The target is 6,7-dimethyl-8-ribityllumazine synthase, an enzyme of riboflavin biosynthesis. The binding site combines a helical surface, an adjoining loop and nearby strands.

Target sequence: MQPSAIDSKSKNHQGERVAFIQACWHKEIVDQSRKGFVAEMLAQGYQESEIDFFEVGGAFEIPLHAKLLAKSGRYAGIVAAGMVVDGGIYRHEFVAQSVISGLMQVQLETEVPVFSVVLTPHHFHAGEEHQKFFFEHFVHKGQEAAKTCADTLHKMRALRRSEPRAVAV

The starting binder, a helical miniprotein of 83 residues: SNYQMFANMLPAMKRIARFIEEEGIEDPEKIAQMMIDMAEFEGAQQTEEEDEEVRERMVEIAKEVSDPDEMAERMVELVKEYQ

Here is the predicted structure of the unmutated complex.
């Protein structure tokens, strides 16, 4: 793969790592988004060894993990993937809104971009044609998250280069 | 944002409409359920009562339109009415 590694040393993922946080509920579906994410990151020139994976019990736990990982200084970007459905005590809309709001707060507080693949159907109907299509759709959602992640990291690197001595504020 | 939601929804609706045609899915009730699920995955929010009304109207679109791109466009316009 990589005679071109010399050409990339000054512009792309110069030791940049990405964290991928996934919730364990509906793991079969969330794994499809992870599959799509990894495949697209590789197509963008990342190596799988540059992606760290973290599992949490449910989507409600994602924002705290994202904050701790963002504050660690180890990651240029964080991806959060999970499926939120009604779980008895809390309506899934409230959980999803809380998770998304928490992730927005994390990225604004830490200046580490956070990319979300959080899926919130009211009801997921499991017919065979449904499952066939939506398994591929979840792969696509993961791919789109990776494209957004890679594009955002590239743009942030360019922005930071244009202001090299003032970035620390 | 509703603008970004609908910009993402139309391509997704075209993909599922083309899948429906390729698989030979003809049952309008099944088509409508798949379209509602896609709309929810792309961020549409509706009450249970609005979901039932939207489903009934999607069934009528599925009976009237066979072209998948036209079907997708009509389904997205319908979802917009309830947002």

The target's helical surface includes H130, F133, F134, H137, F138 and K141. Its loop holds P121, H122, H123 and F124, and its strands supply M83 and L119. Below, residues belong to the binder unless marked as the target's.

All structures and outcomes here are computed predictions, not measurements, and real binding may differ. Each step makes replacements in the reference, the best design so far.

Step 1. Does M34→N make a better or a worse binder?

Result: A worse binder, by prediction. M34, in helix 2, rests against target H130. Asparagine is shorter and more polar, so it probably fills that space poorly, though the variant cannot be placed reliably on the target.

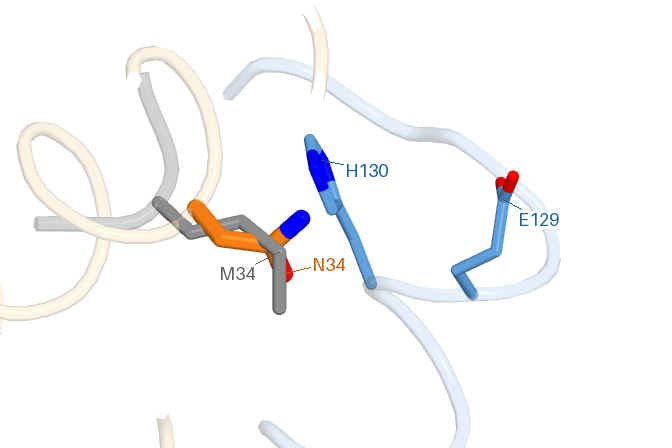
M34→N near target E129 and H130, with the old side chain gray, the new one orange and target residues blue. These views use one predicted model apiece and draw its polar contacts as dashes; a bond that most other predictions lack is treated as absent in the text.

Step 2. How would you rate A12→L/I16→V for binding?

Result: Harmful, the prediction suggests. In helix 1, A12 grazes target H137, while I16 lies against target F133 and F134. The variant's position is uncertain, and this step cannot separate the added bulk at 12 from the trimming at 16.

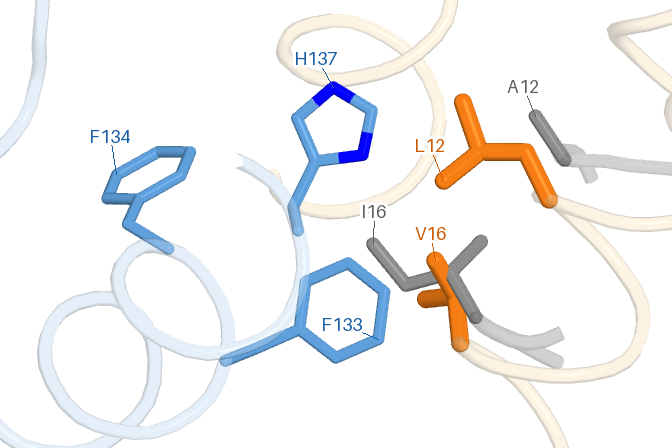
A12→L/I16→V with target F133, F134 and H137.

Step 3. True or false: with I16→V alone, the binder no longer binds as well as the reference?

Result: False; predicted binding is about the same. Valine keeps target F133 but loses target F134, while binder M34 gains contact with target F133. The previous setback therefore seems to involve A12→L, alone or in combination. The starting design remains the reference.

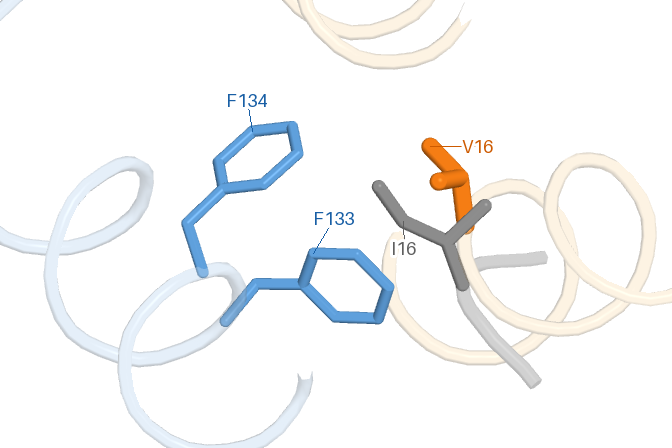
I16→V beside target F133 and F134.

Step 4. Does M38→F make the binder–target association less stable?

Result: No, modelled stability is about the same. From helix 2, both hydrophobic side chains meet target F133, F134 and H137. The binder shifts, however, and I16 and D37 lose their packing against target F134. M38 stays.

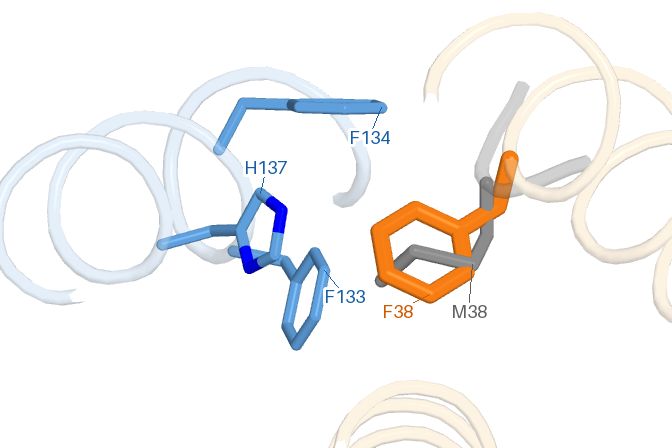
M38→F among target F133, F134 and H137.

Step 5. Would you expect a better or a worse binder from D51→Y?

Result: A far better binder, as computed. D51, in helix 3, only brushes target H122, whereas tyrosine lies against target H122 and H123. Its broad ring probably suits these histidines better than a short carboxylate does. Helix 2 also gains packing, with E40 against target P121 and F41 against target L119. This variant becomes the reference.

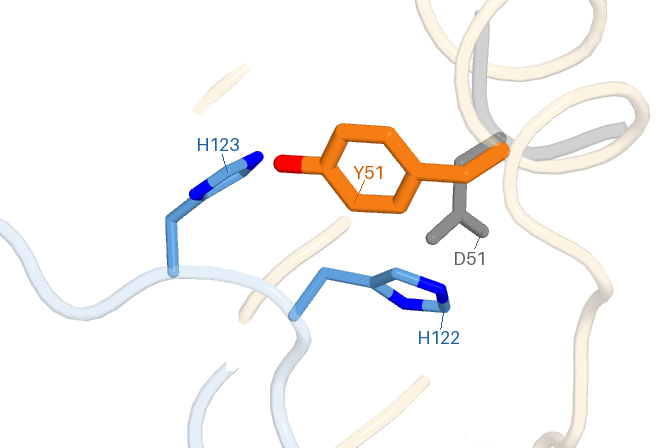
D51→Y at target H122 and H123, with the old binder laid onto the new pose.

Step 6. How does I16→V rate with Y51 in place?

Result: Very harmful to predicted binding. Valine again loses target F134. This time E40 also trades a hydrogen bond to target H122 for one to the backbone of target H123, and F41 leaves target L119. A replacement tolerated in one design can be costly in another.

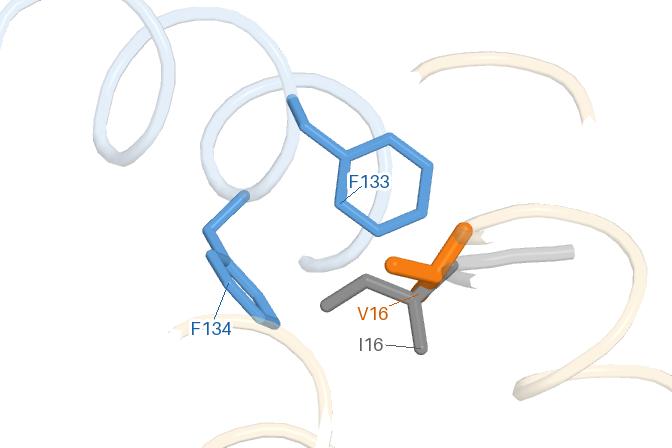
I16→V next to target F133 and F134.

Step 7. True or false: I16→Y/E42→W weakens binding relative to the reference?

Result: True, it is predicted to bind far less well, with no dependable placement. E42, in helix 2, hydrogen-bonds to target H137 and forms a salt bridge with target K141. Tryptophan removes that charge, and tyrosine at 16 may crowd target F133 and F134. Either could be responsible.

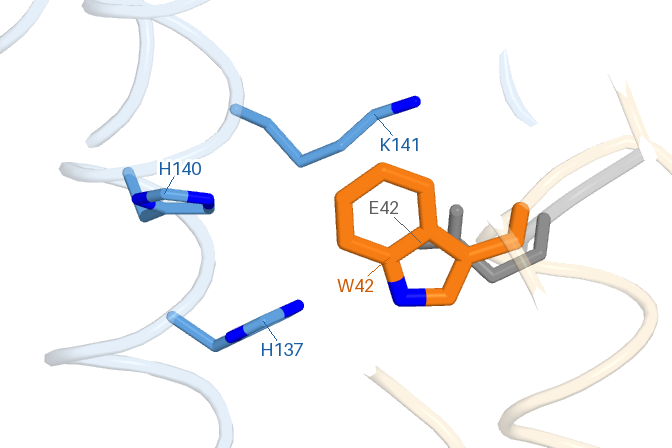
E42→W near target H137, H140 and K141.

Step 8. Does E23→Q/Y51→T make the association less stable?

Result: Yes, far less stable in the model, which cannot settle on a bound arrangement. Glutamine lacks the charge that pairs E23, in helix 1, with target K132. Threonine lacks the ring that covers target H122 and H123. Their separate costs are unknown.

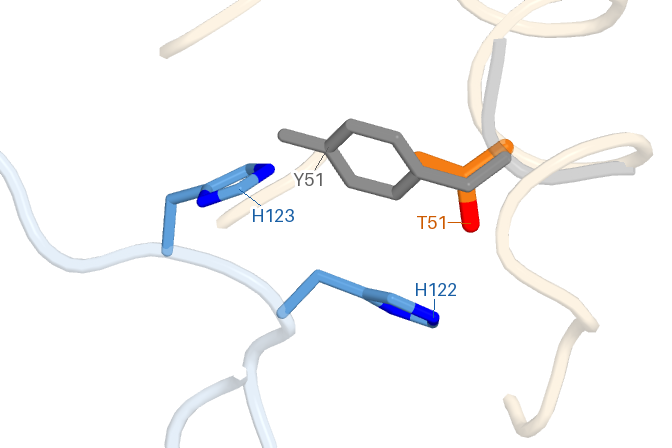
Y51→T at target H122 and H123, with the variant laid onto the earlier design's pose.

Step 9. Is the binder better or worse with E49→F?

Result: Neither; predicted binding stays comparable. E49, in helix 3, forms a salt bridge with target R91 but sits near the negative target E93. Phenylalanine makes no lasting contact, so losing an attraction and a repulsion may roughly balance. E49 stays.

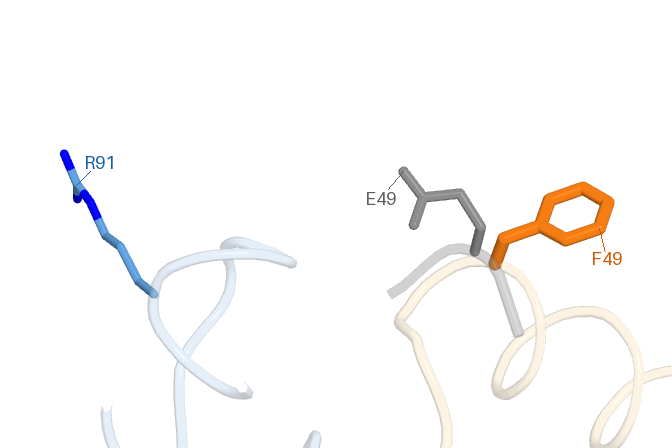
E49→F with target R91.

Step 10. How would you rate F19→V for binding?

Result: Beneficial, according to the prediction. F19, in helix 1, touches target E129, K132 and F133, and valine keeps only the last. Binder E23 and the loop residue I25 now also reach target F133, although E23 loses its salt bridge. The smaller side chain may let its neighbours close around the target's ring. V19 joins the reference.

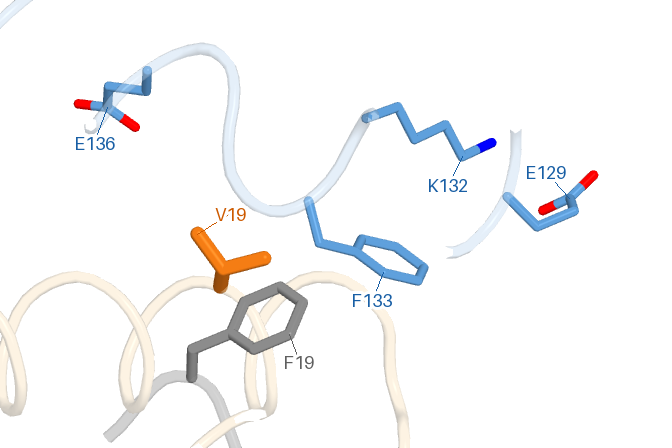
F19→V among target E129, K132, F133 and E136.

Step 11. True or false: with R15→M/E48→D, binding falls below that of the reference?

Result: False; it is now predicted to bind better. In helix 1, R15 hydrogen-bonds to target H137 and touches target H140, while methionine lies along target E136 and H137. In helix 3, the shorter D48 preserves E48's hydrogen bond to target H123 without its close approach to the negative target D86. Binder E40 also gains contact with target H123, and F41 with target M83. Better packing, less repulsion or both may help, and the pair is carried forward.

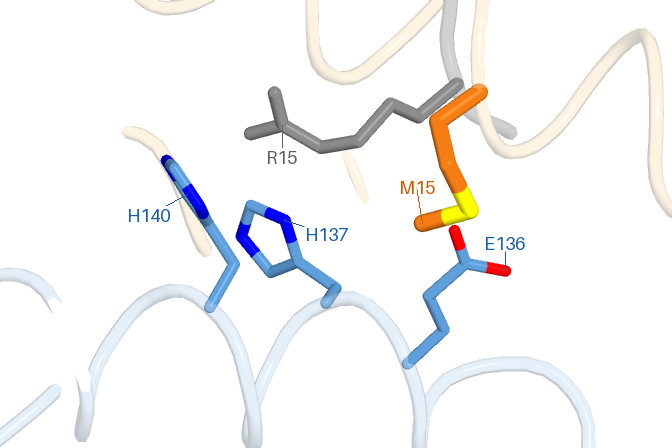
R15→M beside target E136, H137 and H140.

Step 12. Does I16→L destabilize the association?

Result: Yes, computed stability falls sharply. Leucine keeps target F134 but loses target F133. It matches isoleucine in size and differs in branching, which suggests that shape matters here.

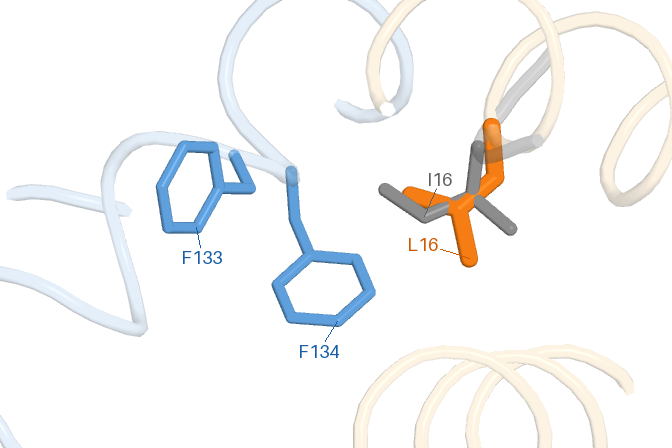
I16→L with target F133 and F134.

Step 13. Does D48→N/Y51→F give a better or a worse binder?

Result: A far worse binder, by prediction, with no reliable bound position. D48 hydrogen-bonds to target H123, and Y51 rests against that same histidine. Losing the aspartate's charge, the tyrosine's hydroxyl or both may upset this arrangement.

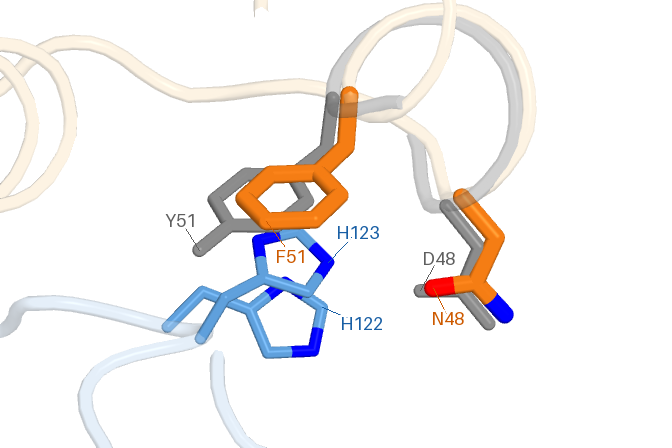
D48→N/Y51→F at target H122 and H123, with the variant laid onto the earlier design's pose.

Step 14. What rating would you give D37→F/F41→I?

Result: Very harmful to modelled binding. In helix 2, D37 touches target F124 and F134 and hydrogen-bonds to target H130. Phenylalanine keeps the packing and adds target P121, but cannot make that bond. At 41, isoleucine gives up target M83, F124 and F134 while gaining target L119. Either change could account for the drop.

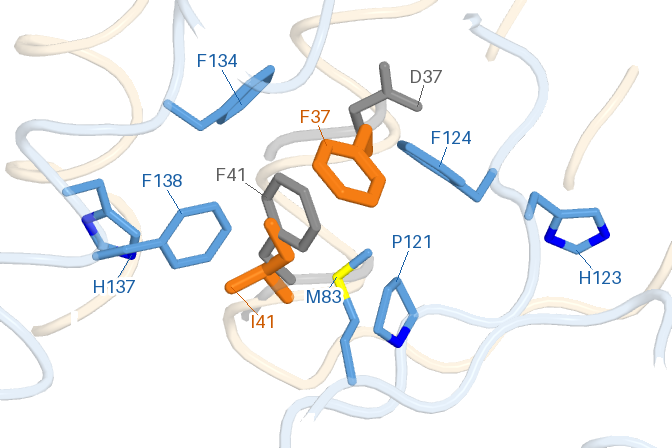
D37→F/F41→I among target M83, P121, F124, F134 and F138.

Step 15. True or false: E64→Q leaves the binder weaker than the reference?

Result: False; it is expected to bind about as well. Neither side chain at this helix 3 position makes a persistent target contact, which may be why its charge matters little. The reference is unchanged.

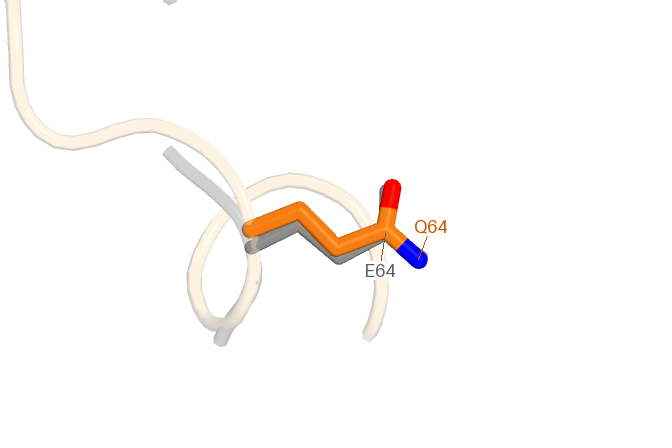
E64→Q, with no target residue close enough to draw.

Step 16. Does V19→F make the association less stable?

Result: Yes, far less stable, as predicted. The restored ring touches target K132 as well as target F133, and the binder shifts. M15 leaves target E136 and H137, while E23 leaves target F133 and regains its salt bridge with target K132. As in step 10, valine appears to let the surrounding residues sit better.

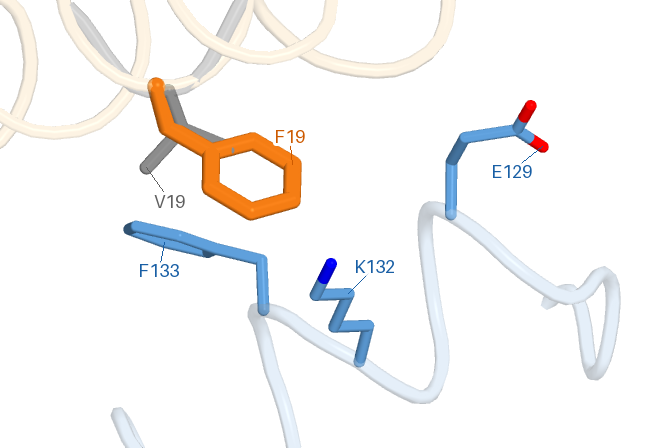
V19→F near target E129, K132 and F133, with the old binder laid onto the new pose.

Step 17. Is the binder better or worse with F41→I alone?

Result: Far worse, in the prediction. Isoleucine still meets target P121, F124, F134 and F138 but misses target M83, and binder E40 loses its bond to the backbone of target H123. A flat ring probably fills this aromatic pocket better. This replacement could explain step 14 without any harm from D37→F.

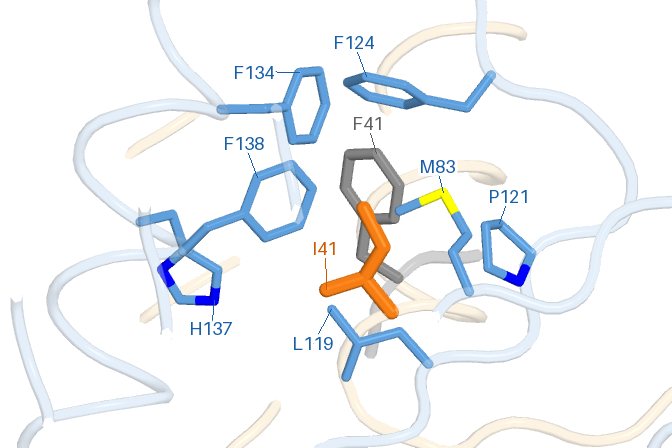
F41→I among target M83, P121, F124, F134 and F138.

Step 18. How would you rate I16→L/D37→F for binding?

Result: Very harmful, as modelled. F37 touches target F124, H130 and F134 but lacks aspartate's hydrogen bond. I16→L is already costly alone, so the effect of D37→F remains unresolved. Here leucine retains both target F133 and F134, so a missing contact cannot fully explain its poor showing.

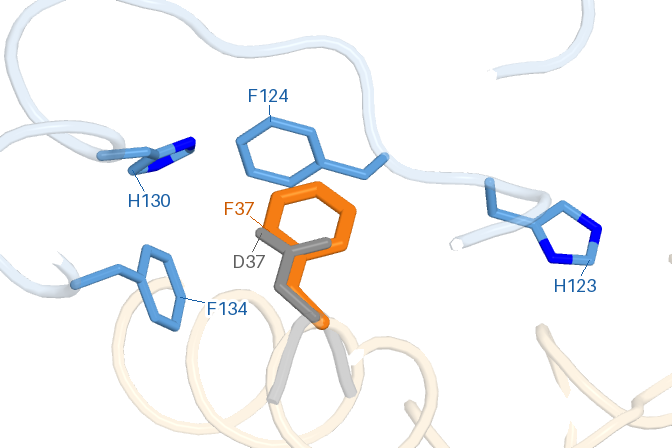
D37→F with target H123, F124, H130 and F134.

The best design is the one from step 11, which carries R15→M/F19→V/E48→D/D51→Y. It is predicted to bind far better than the start, with a confidently modelled interface.

Its sequence: SNYQMFANMLPAMKMIARVIEEEGIEDPEKIAQMMIDMAEFEGAQQTDEEYEEVRERMVEIAKEVSDPDEMAERMVELVKEYQ

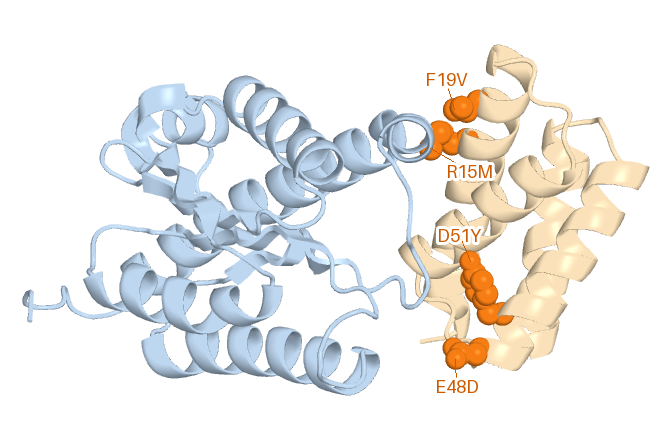
The whole final complex, with the target pale blue, the binder pale orange and side chains that differ from the start as orange spheres.

Against this target, the predictions favor aromatic rings at two binder positions: phenylalanine at 41, in the pocket of target M83, P121, F124, F134 and F138, and tyrosine at 51, against target H123. Around target F133 and F134 they favor compact, branched hydrophobic side chains, isoleucine at 16 and valine at 19, supported by methionines at 34 and 38. Methionine at 15 and aspartate at 48 are favored as a pair. Acidic residues supply the polar contacts, though their individual contributions are not isolated: D37 to target H130, E40 and D48 to the target's histidine loop, and E42 to target H137 and K141.

The predictions argue against asparagine at 34, phenylalanine at 19, isoleucine at 41 and, once Y51 is present, valine or leucine at 16. They also disfavor changing D48 and Y51 together, even to close relatives. Positions 49 and 64 appear to leave more freedom.